User: The target is a restriction endonuclease type IV Mrr domain-containing protein from the TACK group.

Target sequence: MEKGKELEDFIEKIAEEHGWRVEKRRKYGDRILDLVISKGGTVFIVQSKNTDQAMPSDVSQTRKDFEEYVRWLLEEKLGLSVVPILVSRSFSDGAKGRARGYGVLLYTVDELESLLAERARAREDD

Starting minibinder: MRRRRLSEEHLRVIARDAAFFYRLARRGVRAGQNLGVYRLHFKRLKRYIEDPDEVRRLIEEAA

Computed backbone of the complex, before any changes:
Amino acid sequence: MEKGKELEDFIEKIAEEHGWRVEKRRKYGDRILDLVISKGGTVFIVQSKNTDQAMPSDVSQTRKDFEEYVRWLLEEKLGLSVVPILVSRSFSDGAKGRARGYGVLLYTVDELESLLAERARAREDD
Amino acid sequence: MRRRRLSEEHLRVIARDAAFFYRLARRGVRAGQNLGVYRLHFKRLKRYIEDPDEVRRLIEEAA
């Protein structure tokens, strides 16, 4: 019922603890994006699935969210780095293969936190 | 809001992150996925820079 919202709220808390701005369930064009996490010109487009295993279709959804956000950036003349991420407990072999082709990162929540922490420490002089 | 087409400053932002994810991949951190992200950024740069050697130089300079 609210387990998807609980995961999104948890990711929001983690990201904000590491200094990232979070937008939840915001509309870009015709799509509602689960999480848009940003800092210093870097944007992570995050779809979270509170399921045991993410499937290839979940990777495709994440890629489409990414494409819609990039389209919006181009229309707004904004030059941001954008990275699509799908968060789940595990990923099928098909999802892993599709993610490699689409350039989608497949992370658990703990791995996403590690990325956010490491990227927050990266140089920010832009 | 900026009304310019994708500027040199915008290209450098994309290149900076291409370099970041390439470094993660070279350190062995989820190498396949991070190379995928690097390639995605490379492809975005190629929309605006025809010569792939120039794209590589831009990424190296942003590293």

All structures and binding changes here are computed, and none has been checked by measurement. What does Leu24Lys do to the binder?

Reply: Predicted affinity increases greatly. Leu24, in the first helix, only grazes the target's Leu115 and Glu118, whereas lysine forms a salt bridge with Glu118, replacing one from the binder's Arg27. A positive charge seems to suit this spot beside an acid better than a hydrocarbon does. This design becomes the parent.

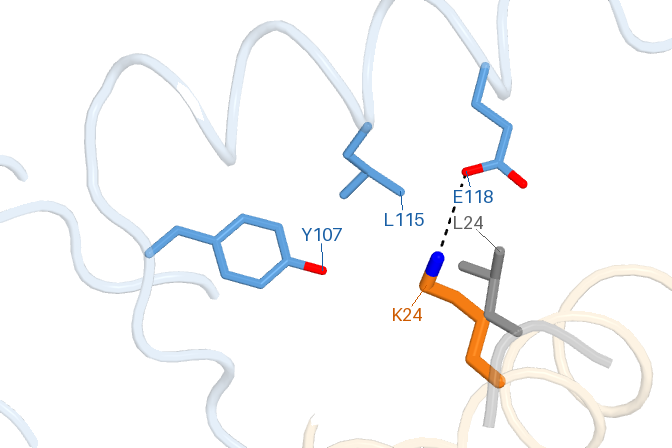
Leu24Lys near the target's Leu115 and Glu118, with the old side chain gray, the new one orange and target residues blue. Here and below, any dashes link polar atoms that lie close in one sampled model; only those that persist from model to model count as bonds in the text.

User: What about Asp17Arg/Phe21Trp?

Reply: The pair is computed to be strongly unfavorable, so the parent stays. Asp17 hydrogen-bonds to the target's Thr42 and Ser81 and pairs with its Arg119. Arginine loses the Ser81 bond and sets like charges side by side. Trp21 keeps phenylalanine's contacts with the target's Val83 and Leu105, making the charge reversal the likelier cause, though it is not tested alone.

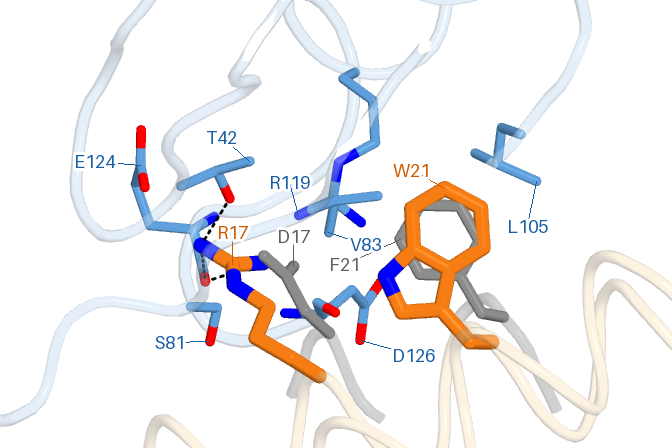
Asp17Arg/Phe21Trp with the target's Thr42, Ser81, Val83, Leu105 and Arg119.

User: And Arg30Asn/Arg44Lys?

Reply: Predicted affinity decreases sharply, and both are dropped. From its loop, Arg30 bonds to the target's Leu106 backbone, lies against Tyr107 and forms a salt bridge with Glu111. Short, neutral asparagine hardly reaches them. Lys44 preserves the hydrogen bond to the target's Leu80 backbone, so suspicion falls mainly on position 30.

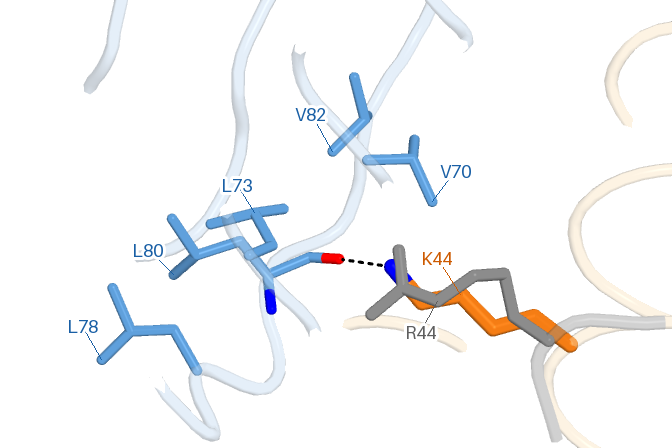
Arg44Lys beside the target's Leu78, Leu80 and Val82.

User: How does Glu9Met/Phe21Met/Arg30Gln/Gln33Arg fare?

Reply: It is computed to be very unfavorable and is discarded. No reliable binding arrangement emerges, so the new contacts are unknown. Glu9 has no lasting contact, but the parent's Phe21, Arg30 and Gln33 all engage the target strand holding Leu105 to Tyr107. Changing them together may remove too much support.

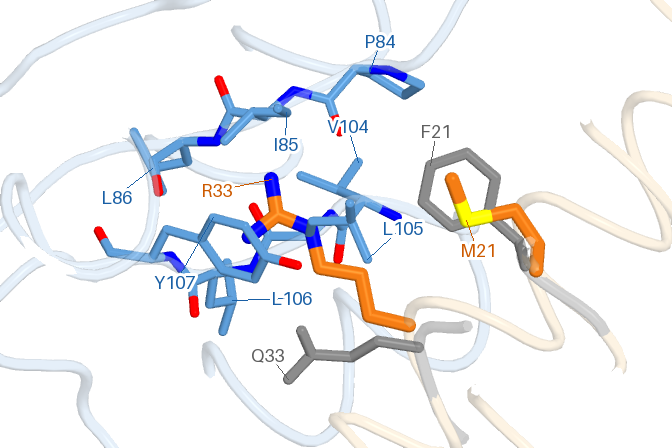
Gln33Arg and Phe21Met laid onto the parent's pose, near the target's Leu105, Leu106 and Tyr107.

User: What happens with His10Ser/Leu35Met?

Reply: Predicted affinity increases, making this the new parent. Serine touches the target's Gly79 as histidine does, and the binder's Ile14 gains contact with the target's Leu80. Neither residue at 35 engages the target. A smaller side chain at 10 might let the first helix settle closer, but the two effects cannot be separated.

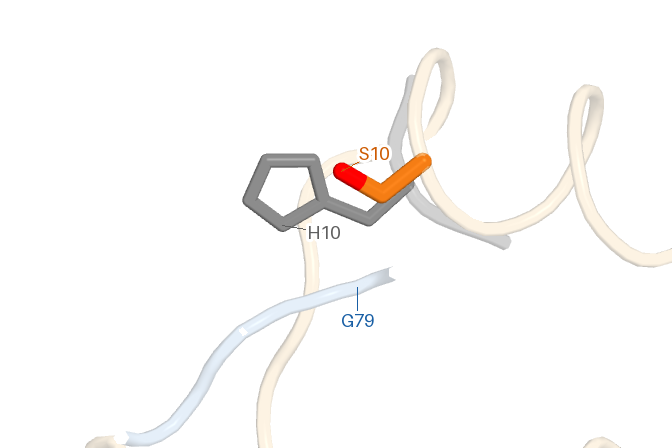
His10Ser next to the target's Gly79.

User: What does Val13Trp/Arg16Met/Phe21Asn/Arg47Asn do?

Reply: It brings a large decrease in predicted affinity and is not kept. In the parent, Val13 meets the target's Gly41, Arg16 pairs with Asp126, Phe21 covers Val83 and Leu105, and Arg47 touches Leu74. The new complex is too uncertain to interpret, although polar asparagine is plausibly a poor match for Phe21's hydrophobic patch.

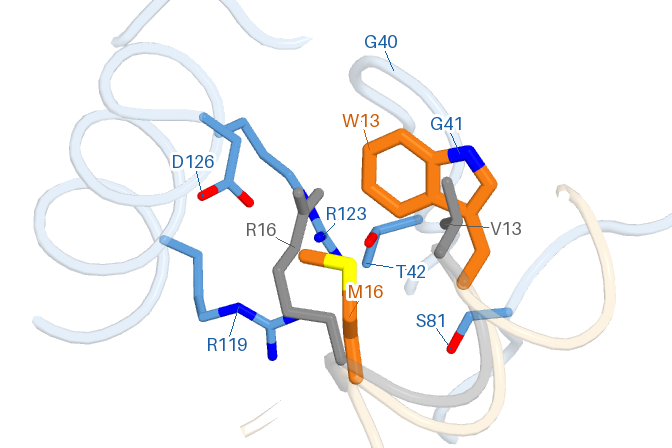
Val13Trp and Arg16Met near the target's Gly41, Arg119, Arg123 and Asp126.

User: And Val13Tyr alone?

Reply: Predicted affinity is essentially unchanged, so the parent keeps valine. Both side chains rest against the target's Gly41. The binder's Arg16 gains a bond to the target's Gly40 backbone while Ile14 loses its Leu80 contact. There appears to be room for a ring, but little reward.

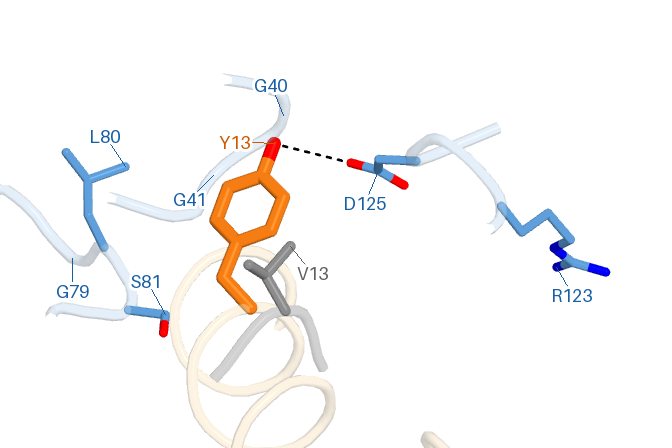
Val13Tyr beside the target's Gly40 and Gly41.

User: What about Arg2Met/Leu6Arg/Arg16Trp/Asp17Arg?

Reply: This set is computed to be highly unfavorable, and the parent stands. The binder has no dependable placement. Arg2 has no stable contact to lose, but Leu6 touches the target's Gly79 and Arg16 pairs with its Asp126. Asp17Arg again puts a positive residue where an acid meets the target's Arg119, a plausible but unisolated cause.

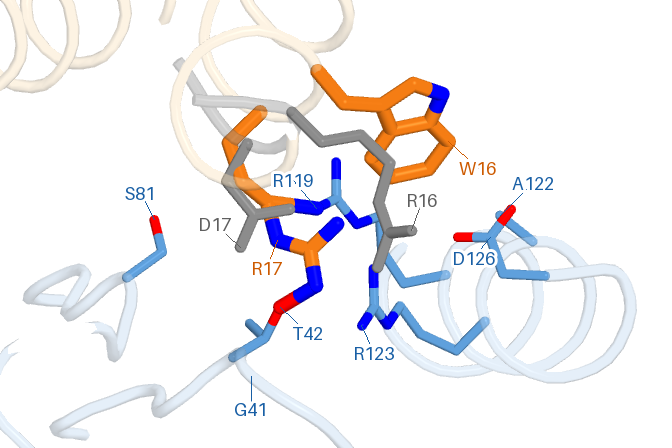
Asp17Arg and Arg16Trp near the target's Thr42, Ser81, Arg119 and Asp126.

User: How does Arg16Tyr/Phe20Glu/Gly32Asp/Leu40Trp compare?

Reply: Predicted affinity decreases, so none is carried forward. Phe20 lies across the target's Leu115, Glu118 and Arg119, while glutamate gives up that packing and crowds Glu118's negative charge. Trp40 keeps the target's Phe66 but trades Pro84 and Gly103 for Val70. Tyr16 loses the salt bridge to the target's Asp126. Asp32 gains one with its Arg100, evidently not enough to compensate.

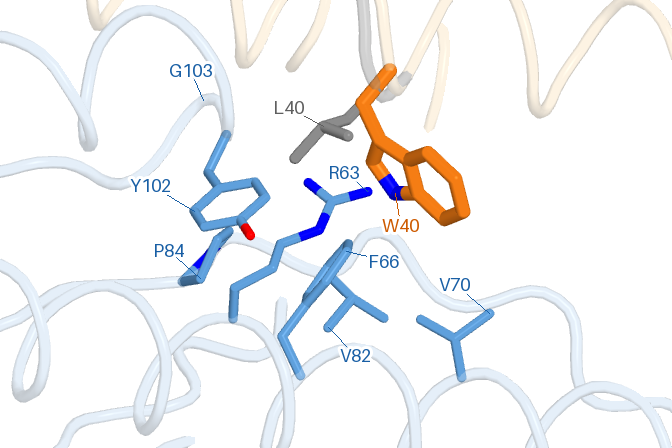
Leu40Trp among the target's Phe66, Val70, Pro84 and Gly103.

User: What does Lys46Arg do?

Reply: It is computed to be neutral and is not adopted. Neither side chain at this second-helix position holds a contact with the target, and the charge is the same.

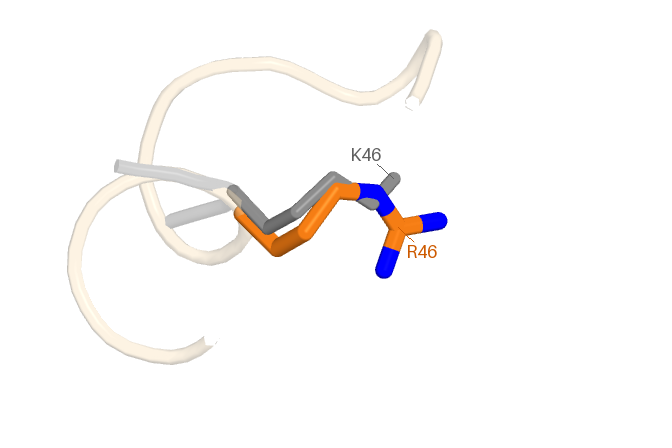
Lys46Arg, with no target residue near enough to draw.

User: And Val13Tyr/Ala19Leu/Val29Glu/Leu58Arg?

Reply: The combination is computed to be favorable and becomes the parent. Tyr13 meets the target's Gly41 just as valine does, and is neutral on its own. Positions 19, 29 and 58 make no persistent target contact before or after, so the contacts do not explain the gain.

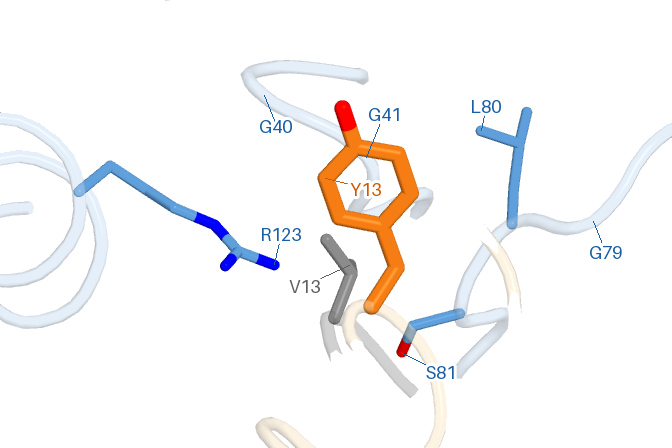
Val13Tyr with the target's Gly40, Gly41 and Leu80.

User: What comes of Arg4Lys/Asp17Glu/Phe20Val/Arg30Thr?

Reply: Predicted affinity decreases steeply, and the design is set aside. No trustworthy complex is modelled. Arg4 only brushes the target's Leu74, but Asp17, Phe20 and Arg30 each make several contacts in the parent. Glutamate keeps the charge at a different reach, valine offers less surface, and threonine cannot form a salt bridge with the target's Glu111. Any of these could contribute.

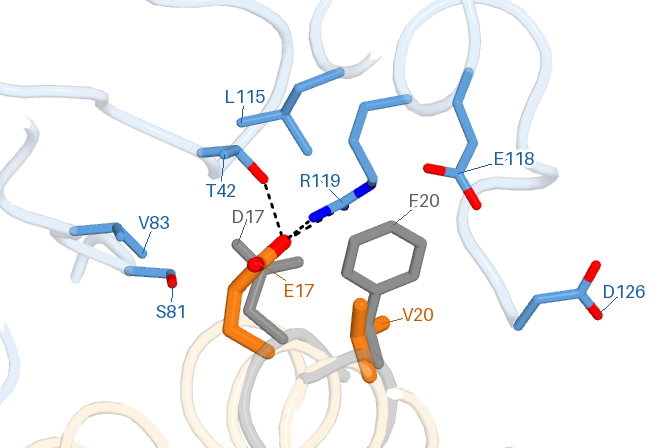
Asp17Glu and Phe20Val near the target's Thr42, Ser81, Leu115 and Arg119.

User: What about Ser10Tyr/Gln33Leu/Arg39Asn/Arg47Lys?

Reply: These are computed to be unfavorable together, leaving the parent in place. Leu33 still touches the target but lacks glutamine's hydrogen bond to its Leu106 backbone. Tyr10 adds contact with the target's Leu78 but loses serine's bond to the Gly79 backbone, and Asn39 loses arginine's bond to the Arg100 backbone. Position 47 contributes little either way. The added packing seems not to repay the lost hydrogen bonds.

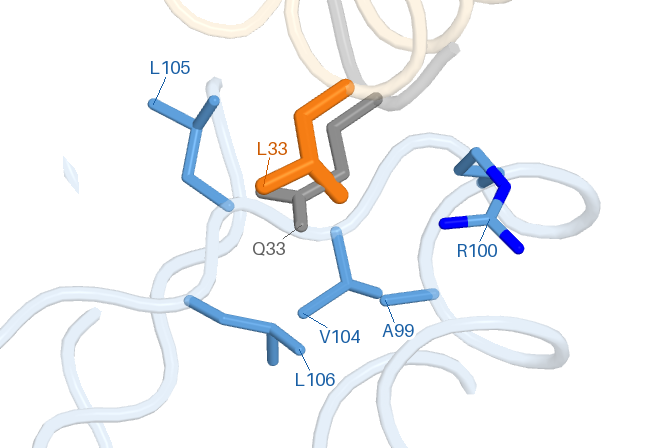
Gln33Leu beside the target's Ala99, Arg100, Leu105 and Leu106.

User: And Lys24Ala/Arg44Ile?

Reply: Predicted affinity decreases, so the parent is retained. Alanine removes the salt bridge with the target's Glu118, and isoleucine cannot replace arginine's side-chain hydrogen bond to the Leu80 backbone. This fits the earlier gain from Lys24, though either loss may matter.

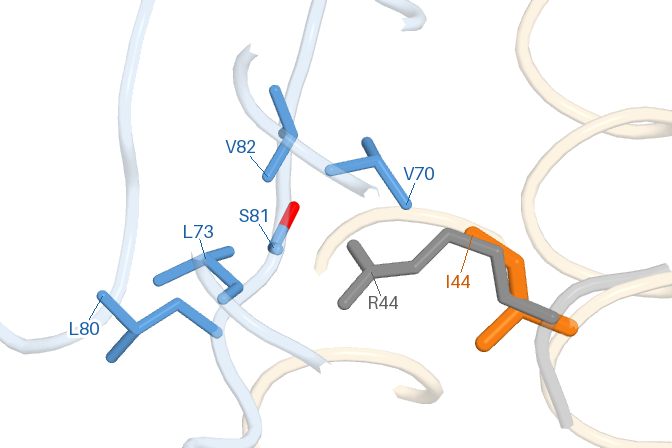
Arg44Ile near the target's Leu80, Ser81 and Val82.

User: How does Tyr13Ala/Arg44Asn do?

Reply: There is no appreciable change in predicted affinity, and the parent stays. Alanine still touches the target's Gly41, and asparagine still bonds to its Leu80 backbone. This suggests that size matters little at 13, and that a hydrogen-bond donor can serve at 44 without a charge.

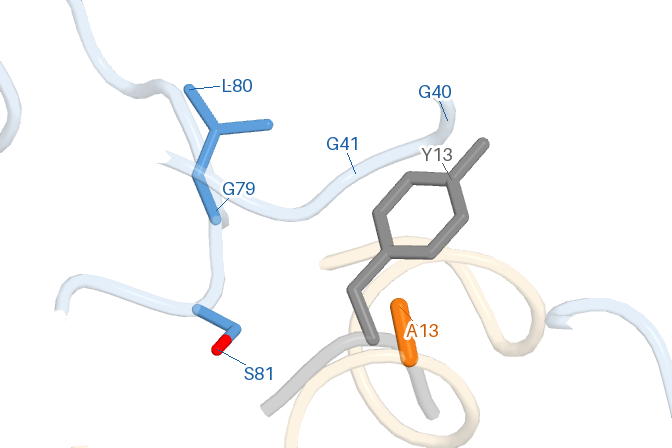
Tyr13Ala beside the target's Gly40 and Gly41.

User: What does Phe20Gln/Leu40Met do?

Reply: The pair is computed to be unfavorable and is not taken up. Gln20 hydrogen-bonds to the target's Arg119 but gives up the ring's packing against Leu115, Glu118 and Arg119. Met40 keeps the target's Phe66 and reaches Arg63, while losing Pro84 and Gly103. Both probably fit less snugly, and their shares of the decrease are unknown.

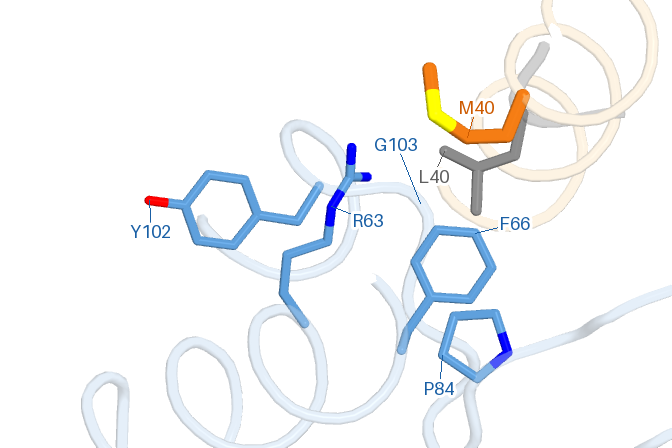
Leu40Met among the target's Arg63, Phe66, Pro84 and Gly103.

User: Which design is best overall, and what does this target want?

Reply: The best carries His10Ser/Val13Tyr/Ala19Leu/Leu24Lys/Val29Glu/Leu35Met/Leu58Arg. Its predicted affinity is far above that of the starting design, and its interface is modelled with confidence.

Final sequence: MRRRRLSEESLRYIARDALFFYRKARRGERAGQNMGVYRLHFKRLKRYIEDPDEVRRRIEEAA

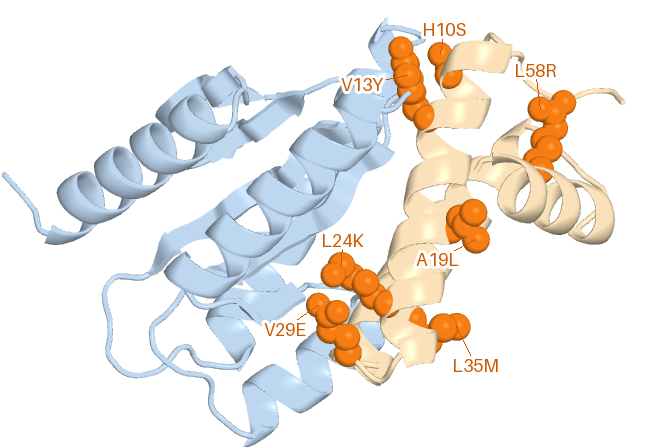
The whole final complex, with the target pale blue, the binder pale orange and side chains that differ from the start as orange spheres.

The predictions favor complementary charges along the target's helix: binder Lys24 for Glu118, Arg30 for Glu111, and Asp17 for Arg119, with that aspartate also bonding to Thr42 and Ser81. Only Lys24 has its benefit shown by a single substitution.

They also favor hydrophobic side chains at the center: binder Phe20 against the target's Leu115, Phe21 and Val37 over Val83 and Leu105, and Leu40 between Phe66 and Pro84. Around these, hydrogen-bonding residues suit the target's exposed backbone, with binder Ser10 at Gly79, Gln33 at Leu106, Arg39 at Arg100, and arginine or asparagine at position 44 for Leu80. Binder position 13 accepts alanine, valine or tyrosine, and 46 either lysine or arginine.

Judging from designs with several substitutions, the predictions argue against a positive charge at 17, polar or smaller replacements for Phe20 and Phe21, shorter neutral residues at 30, tryptophan or methionine at 40, and hydrophobic side chains in place of those that bond to the target's backbone.